User: What kind of surface does this minibinder cover on its target, a dihydroorotase from Flavobacteriaceae?

Target: MVKYVIALLFSVSTLQAQSTVDQQSTIEIGDTYKIGNPENNKYKHINFPRANFIIKRGGIANFNAIPGNLVEITAVKEKADGTTEVKLKRKDGKRFFGSHKVIEADIYAAVNSGELQAK

Starting binder: SNYLYRAKRVLEVQTDAAIAEYGRLADGDPTEAQLLEIYDRQEPLYRQLRALRAQADPNSVLYAQIEDLVLDAKEQIEPLEYDMEEAREAAANQ

Predicted complex (target, then binder):
């Protein structure tokens, strides 16, 4: 069973009279989000690596540098518990912490909490 | 137990070395073969760490230390799998 299923592309609407489709409720590969500030200084819905692992990988575990970064969805997986997991890369092509190209998030929970912000 | 502690130390050294080597490779454009070599070292260590964890007292400091290494190995394997696929695609496009 494939753990990551590329979501069927959302229809490419060549026209848009009024926003008749709620794009925020549809998750597509290529969608852009901005990382927000976590509640209580700890991200609950973006699954960043542990600080010690980042350091062992040769990175810098500076979580204060994370808010404001733009990220792009590269994969979508519907988990058995009903949550939607996404893989995210930085839009500027750099690595998170200098060590990780991709991180995972529970996209709806992250958006509802403000940890990820559409656009 | 001295056996569990000594086995943990051996696996720790090997796991940390694999993690550091991947970090060095990530500065360049590693080939799939280079990444596979690290994956082939890390994957058996992950299995051995899980087996060792099962032998330790769950309430012990040693158990917590082994658990950290299990998590390190797991966090290493998934990015390696992702990066190997990227390297394969890059080579196919040349």
């Amino acid at each position: 069973m494939v753990k990551y299923v590329i979501a069927l592309l959302f229809s490419v609407s060549t026209l848009q009279a009024q926003s008749t489709v709620d794009q925020q409720s549809t998750i597509e590969i290529g969608d852009t989000y901005k990382i927000g500030n976590p509640e209580n200084n700890k991200y609950k819905h973006i699954n960043f690596p542990r600080a010690n692992f980042i350091i062992k990988r040769g990175g810098i575990a500076n979580f204060n540098a994370i808010p404001g970064n733009l990220v792009e969805i590269t994969a979508v997986k519907e988990k058995a518990d009903g949550t939607t997991e996404v893989k995210l890369k930085r839009k500027d092509g750099k690595r998170f912490f200098g060590s990780h190209k991709v991180i995972e998030a529970d996209i709806y929970a992250a958006v509802n909490s403000g940890e990820l912000q559409a656009k | 137990s001295n056996y569990l502690y000594r086995a943990k130390r051996v696996l720790e050294v090997q796991t940390d070395a694999a993690i550091a080597e991947y970090g060095r490779l990530a500065d360049g454009d590693p080939t799939e073969a280079q990444l596979l070599e690290i994956y082939d070292r890390q994957e058996p260590l992950y299995r051995q760490l899980r087996a060792l964890r099962a032998q330790a007292d769950p309430n012990s400091v040693l158990y917590a230390q082994i658990e950290d290494l299990v998590l390190d190995a797991k966090e290493q394997i998934e990015p390696l799998e992702y990066d190997m696929e990227e390297a394969r695609e890059a080579a196919a496009n040349q």

Reply: It covers a positively charged patch around an aromatic ring. A target helix presents Phe53, Lys56 and Arg57, while nearby loops supply Arg50 and Val102. The 94-residue binder meets them with its first and third helices. All structures and binding effects discussed here come from computation, not from experiment.

User: Take the starting binder as the reference, until a variant improves on it. What do Asp68→Val, Leu69→Met and Glu75→Asn do?

Reply: In helix 3, Asp68 grazes target Arg50, Leu69 grazes target Lys56, and Glu75 forms a salt bridge with Arg50 while resting against target Phe53. The predicted effect is negative. Asn75 still meets Phe53 but loses the bridge, and binder Leu71 and Gln76 lose their contacts. The missing charge is a plausible cause, though the replacements are not separated.

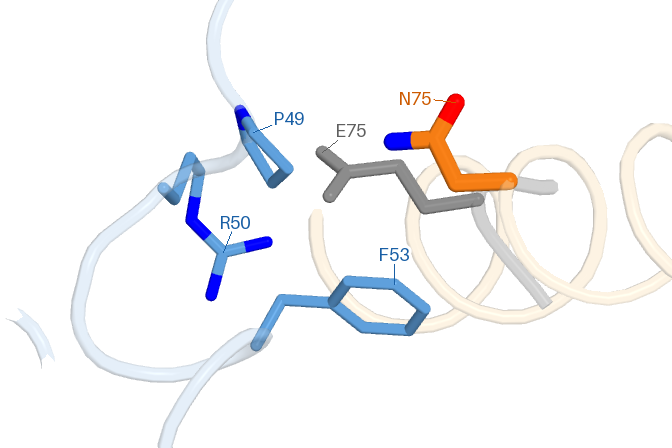
Glu75→Asn near target Pro49, Arg50 and Phe53, with the old side chain gray, the new one orange and target residues blue. Each close-up shows one of several predicted models, with close polar atoms joined by dashes; only those that persist from model to model count as bonds in the text.

User: What about Tyr22→Glu, Leu69→Tyr and Gln76→Tyr?

Reply: Tyr22, in helix 1, lies against target Arg57, Leu69 brushes target Lys56, and Gln76 touches target Phe53. This variant is expected to reduce affinity greatly. No reliable bound arrangement emerges, so crowding by the new rings is only a guess.

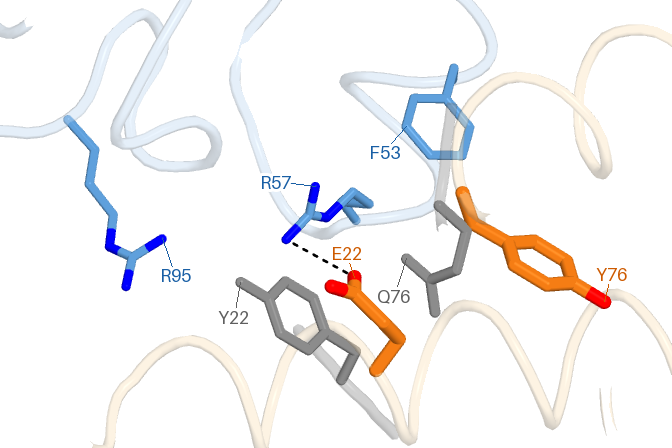
Gln76→Tyr and Tyr22→Glu with target Phe53, Arg57 and Arg95.

User: And Glu75→Tyr with Gln76→Leu?

Reply: Both original residues touch target Phe53, and Glu75 also pairs with target Arg50. The predicted effect is strongly negative. The binder cannot be placed with confidence; losing the charge pair may matter, but neither replacement can be singled out.

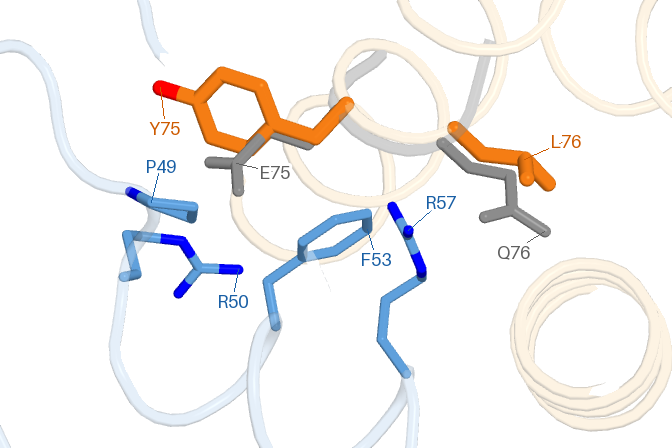
Glu75→Tyr and Gln76→Leu beside target Pro49, Arg50, Phe53 and Arg57.

User: How does Asp83→Gly fare?

Reply: Asp83, further along helix 3, has no stable contact with the target. The predicted effect is neutral, and the reference stays. Glycine makes no contact either, which suggests the interface depends little on this side chain.

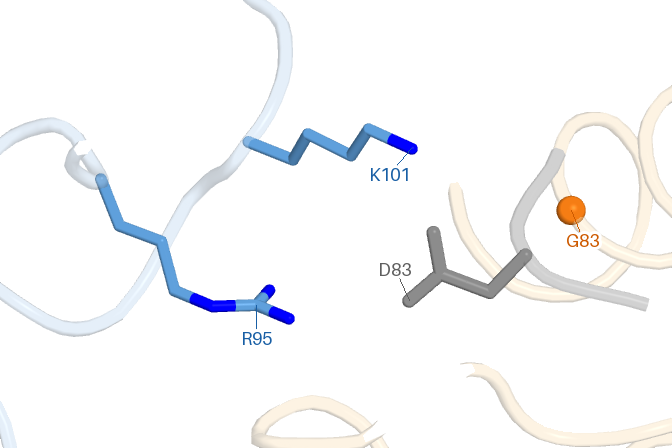
Asp83→Gly with target Arg95 and Lys101.

User: What happens with Ile19→Gln?

Reply: Ile19, in helix 1, nestles among target Phe53, Lys56 and Arg57. Glutamine is expected to reduce affinity sharply, and the modelled complex becomes uncertain. An aromatic ring and the hydrocarbon stems of basic residues probably form a niche that suits isoleucine better than a polar amide.

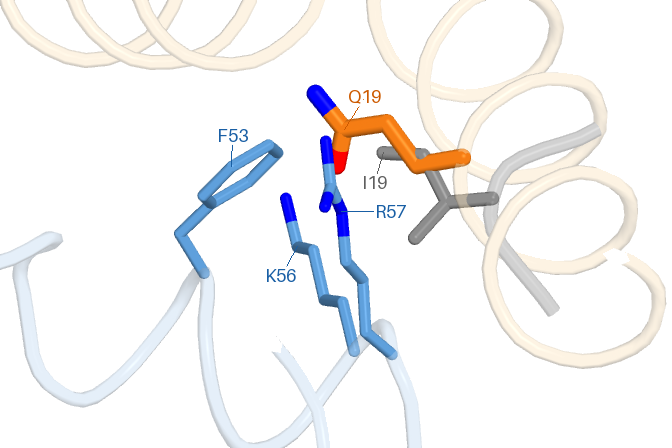
Ile19→Gln among target Phe53, Lys56 and Arg57.

User: And Gln76→Trp?

Reply: Gln76 rests against target Phe53. Here the predicted effect is strongly negative, with no dependable placement of the binder. Aromatic rings can stack well, but tryptophan may simply be too large for this space.

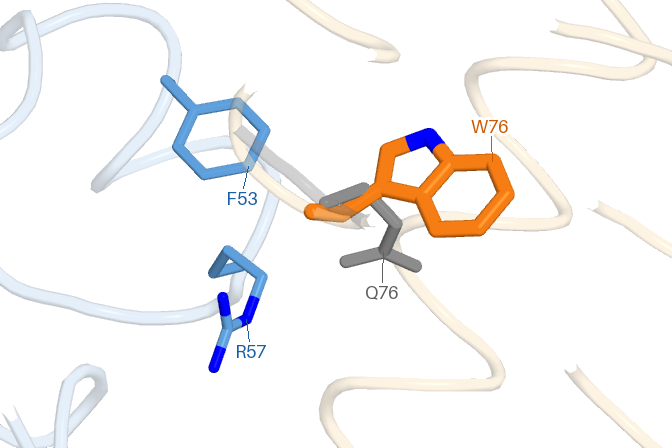
Gln76→Trp next to target Phe53 and Arg57.

User: What does Tyr82→Glu do?

Reply: Tyr82, in helix 3, leans on target Val102. The replacement is expected to enhance affinity. Glu82 forms a salt bridge with Lys87 on a target strand, a pairing that seems worth more than the ring's nonpolar contact. This variant becomes the reference.

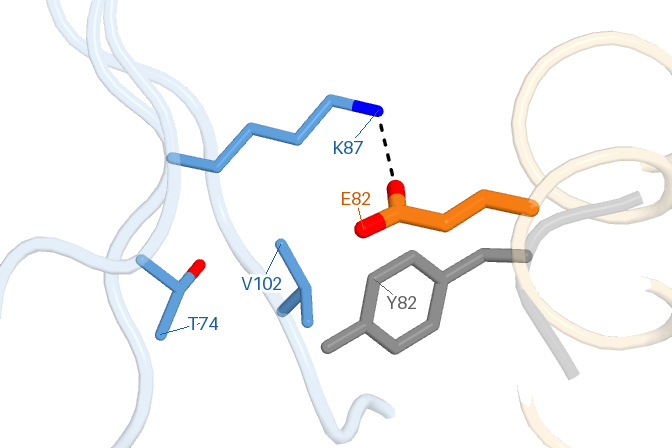
Tyr82→Glu with target Thr74, Lys87 and Val102.

User: How about Gly23→Phe?

Reply: Gly23, in helix 1, only just reaches target Arg57. The predicted effect is strongly negative. No trustworthy complex results, perhaps because having no side chain here lets the helix approach the target closely.

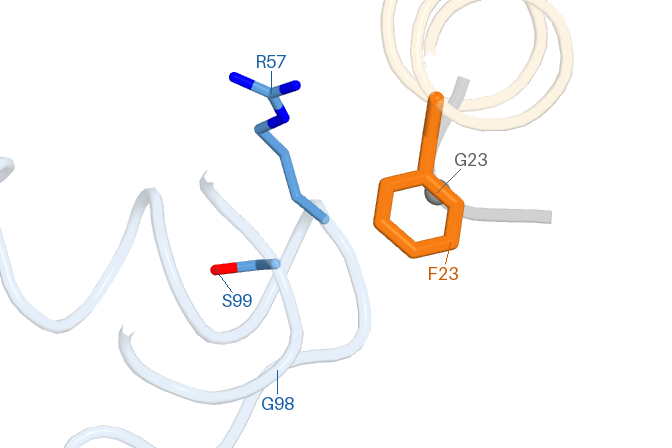
Gly23→Phe near target Arg57, Gly98 and Ser99.

User: What about Glu75→Leu alone?

Reply: Glu75 lies along target Arg50 and Phe53, salt-bridged to the arginine. Leucine is expected to reduce affinity substantially. It keeps the Phe53 contact, but the bridge disappears, binder Leu71 leaves Arg50 and binder Gln76 leaves Phe53. The acid appears to help seat this whole stretch of helix.

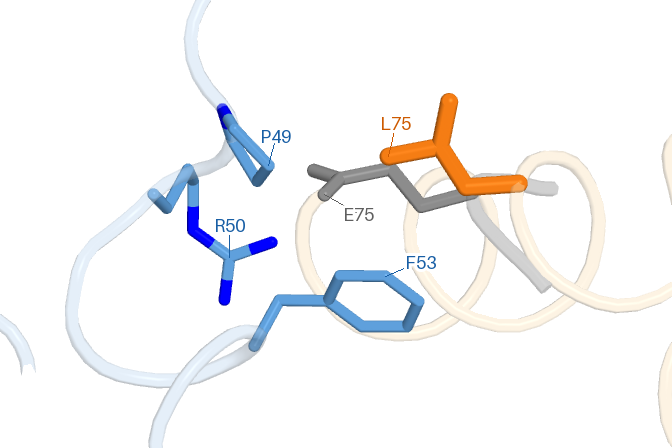
Glu75→Leu beside target Pro49, Arg50 and Phe53.

User: And Asp72→Leu?

Reply: Asp72, in helix 3, bridges to target Arg50 and Lys56 and touches Phe53. A large negative effect is predicted, and the binder has no well-defined position. Leucine is similar in shape but uncharged, so it would presumably leave those neighbouring positive charges without a shared partner.

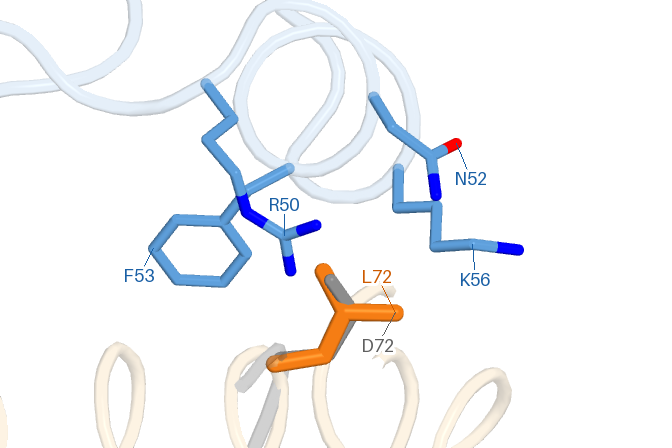
Asp72→Leu with target Arg50, Asn52, Phe53 and Lys56.

User: What comes of Ile19→Leu, Ala64→Lys and Ile77→Met?

Reply: Ile19 sits against target Phe53, Lys56 and Arg57, whereas Ala64 and Ile77, in helix 3, make no lasting target contact. Together the replacements are expected to reduce affinity greatly, leaving no reliable complex to inspect. Position 19 may need isoleucine's particular branching, although the other replacements could instead disturb the binder's fold.

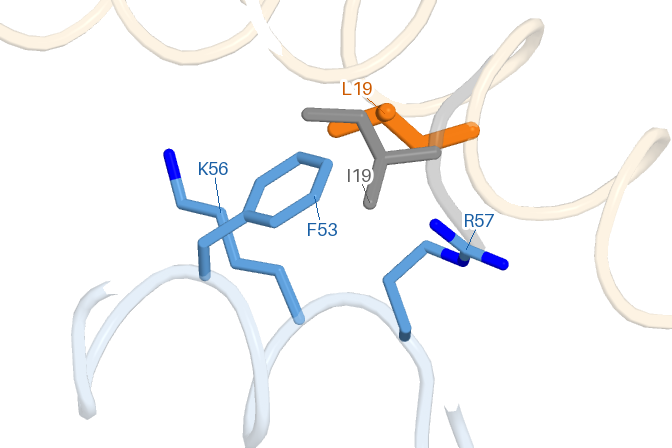
Ile19→Leu among target Phe53, Lys56 and Arg57.

User: What does Pro79→Leu do?

Reply: Pro79 lies within helix 3 and has no steady hold on the target. The predicted effect is positive. Leu79 reaches target Phe53 and His100, although binder Gln76 loses a hydrogen bond to target Arg57. Added nonpolar contact probably helps, and removing proline may also steady the helix. Leu79 joins Glu82 in the reference.

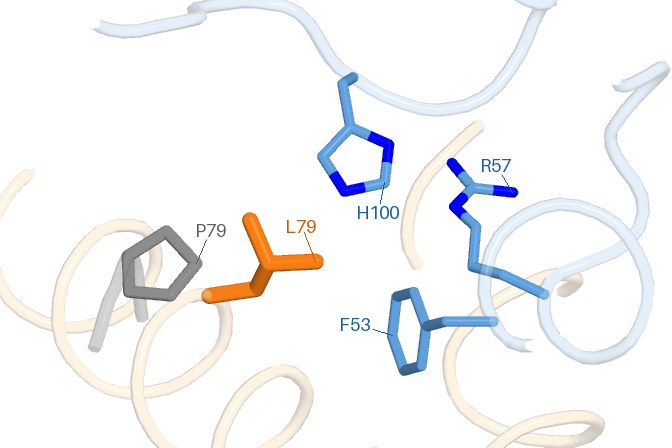
Pro79→Leu with target Phe53, Arg57 and His100.

User: How does Gly23→Phe behave in this new reference?

Reply: Gly23 still just brushes target Arg57. Once again, phenylalanine is expected to reduce affinity sharply. The complex is uncertain in this background too, supporting the idea that there is little room here.

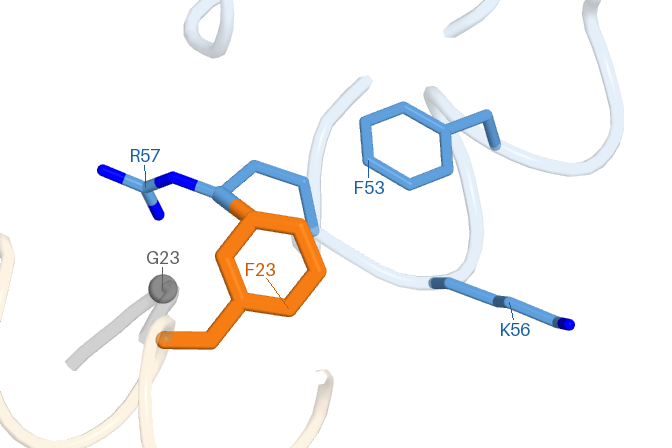
Gly23→Phe near target Phe53, Lys56 and Arg57.

User: What about Asp16→Asn, Gln76→Leu and Leu79→Pro?

Reply: Asp16, in helix 1, forms a salt bridge with target Lys56. Gln76 and Leu79 touch target Phe53, and Leu79 also meets target His100. The predicted effect is negative. Asn16 holds Lys56 through a hydrogen bond instead, Leu76 keeps the Phe53 contact, and Pro79 falls out of contact. Either the lost charge or the restored proline could account for this.

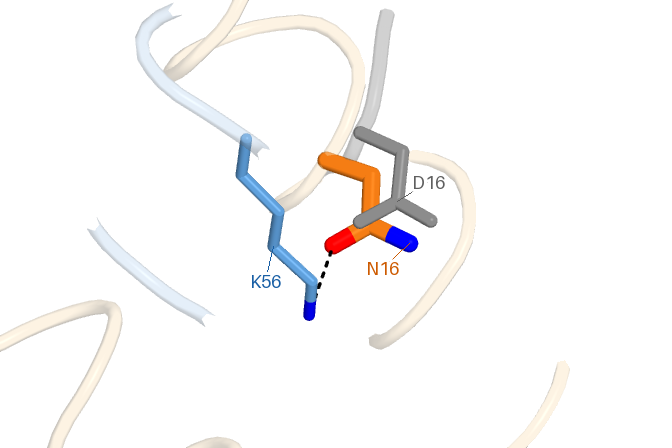
Asp16→Asn beside target Lys56.

User: And Ala7→Gln with Tyr22→Glu?

Reply: Both are in helix 1, where Ala7 is out of contact and Tyr22 lies against target Arg57. The pair is expected to enhance affinity, and both enter the reference. Gln7 makes no contact and Glu22 only grazes Arg57, so their own contacts explain little. Elsewhere, binder Glu75 gains a hydrogen bond to the backbone of target Arg50, Leu79 reaches target Arg57 and Glu82 meets target Val102, while Asp72 leaves target Phe53. Extra negative charge may suit this basic surface, but neither replacement is tested alone.

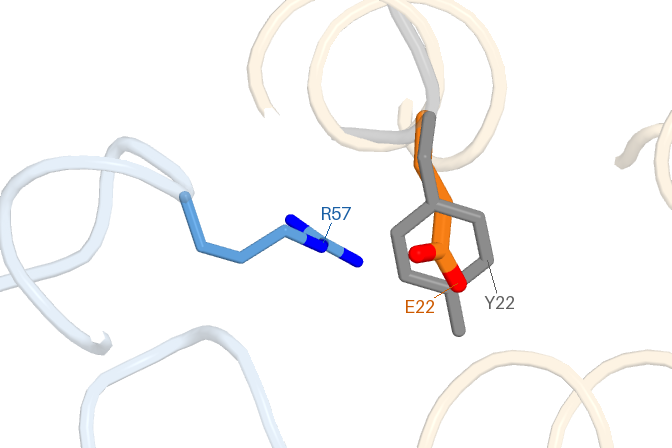
Tyr22→Glu beside target Arg57.

User: What happens with Glu75→Gln?

Reply: Glu75 now engages target Arg50 through both a salt bridge and that backbone hydrogen bond, and touches target Phe53. For glutamine, the predicted effect is negative. It keeps the hydrogen bond and the packing, and adds contact with target Pro49, but loses the bridge. Binder Asp68 picks up a bridge to Arg50, Asp72 returns to Phe53, and Glu82 leaves target Val102. Since glutamine nearly matches glutamate in shape, the charge at position 75 itself seems to matter.

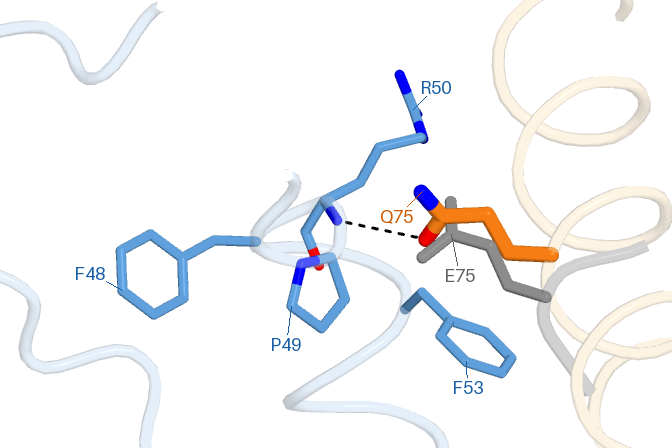
Glu75→Gln with target Phe48, Pro49, Arg50 and Phe53.

User: How about Asp83→Ser?

Reply: In the current reference, Asp83 forms a salt bridge with target Arg95. Affinity is expected to stay about the same, so serine is not kept. Ser83 makes no contact, and binder Leu79 and Glu82 lose touch with target His100 and Val102, respectively, while binder Glu22 gains a bridge to target Arg57. These shifts may cancel, or the Arg95 bridge may be worth little.

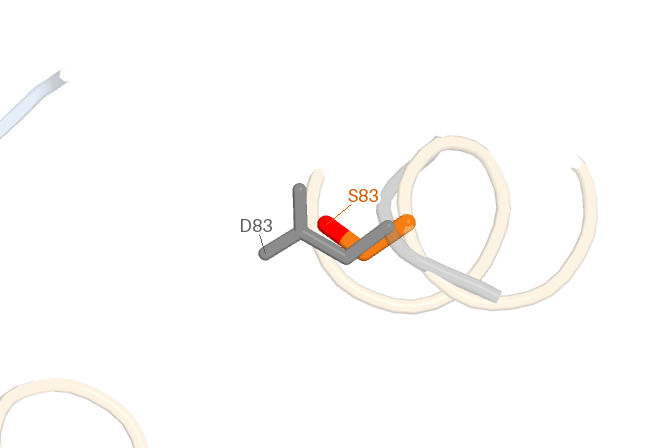
Asp83→Ser, with the old binder laid onto the new pose and no target residue close enough to draw.

User: What do Leu36→Lys, Asn59→Asp and Gln76→Leu do?

Reply: Leu36, in helix 2, and Asn59, in a loop, have no stable target contact, while Gln76 touches target Phe53. The predicted effect is positive, and all three pass into the reference. Leu76 lies against Phe53, Lys36 and Asp59 remain out of contact, and binder Glu22 settles against target Arg57 in a salt bridge. A medium-sized nonpolar side chain plausibly suits the ring, but its share is unknown. Leu76 also appears in two variants that fare worse, possibly because of the replacements accompanying it.

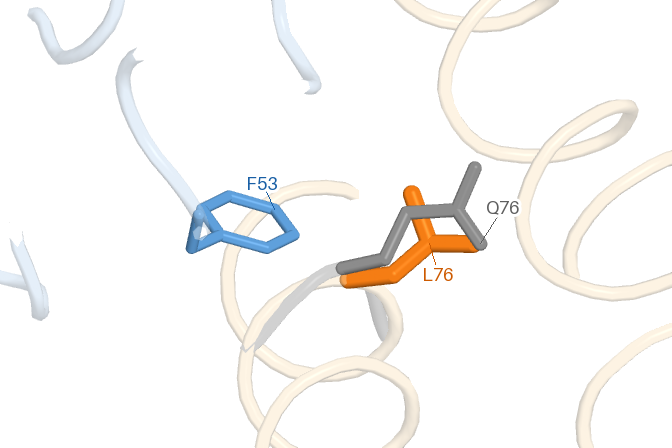
Gln76→Leu against target Phe53.

User: Which design comes out best overall?

Reply: The current reference does, carrying Ala7→Gln, Tyr22→Glu, Leu36→Lys, Asn59→Asp, Gln76→Leu, Pro79→Leu and Tyr82→Glu. Together they are expected to enhance affinity greatly over the start, and the interface is modelled with confidence.

Its sequence: SNYLYRQKRVLEVQTDAAIAEEGRLADGDPTEAQLKEIYDRQEPLYRQLRALRAQADPDSVLYAQIEDLVLDAKELIELLEEDMEEAREAAANQ

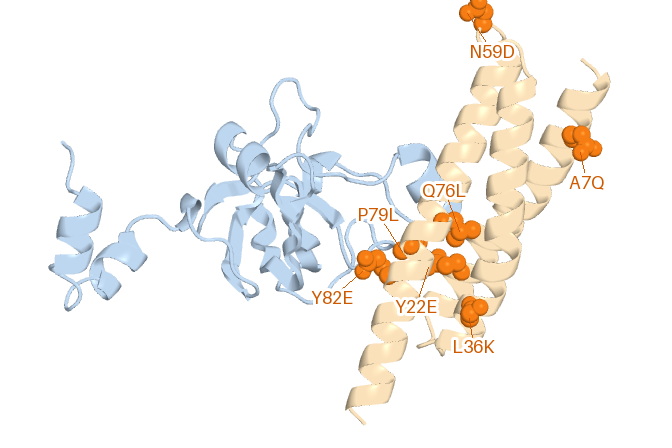
The whole final complex, with the target pale blue, the binder pale orange and side chains that differ from the start as orange spheres.

User: So what does this target want from a binder?

Reply: The predictions favor aliphatic side chains around target Phe53, surrounded by acids that meet the target's lysines and arginines. Binder Ile19, Leu76 and Leu79 form the nonpolar centre, with single replacements supporting Ile19 and Leu79.

Among the binder's acids, the clearest cases are Asp72 facing target Arg50 and Lys56, Glu75 facing Arg50, and Glu82 facing Lys87. Binder Asp16, Glu22, Glu85 and Glu86 pair with target Lys56, Arg57, Lys87 and Lys101, respectively, though their individual worth is untested. Position 83 tolerates small neutral residues.

The predictions disfavor removing the charge at binder position 72 or 75, putting a polar residue at 19, returning proline to 79, and placing bulky aromatic rings at 23 or 76.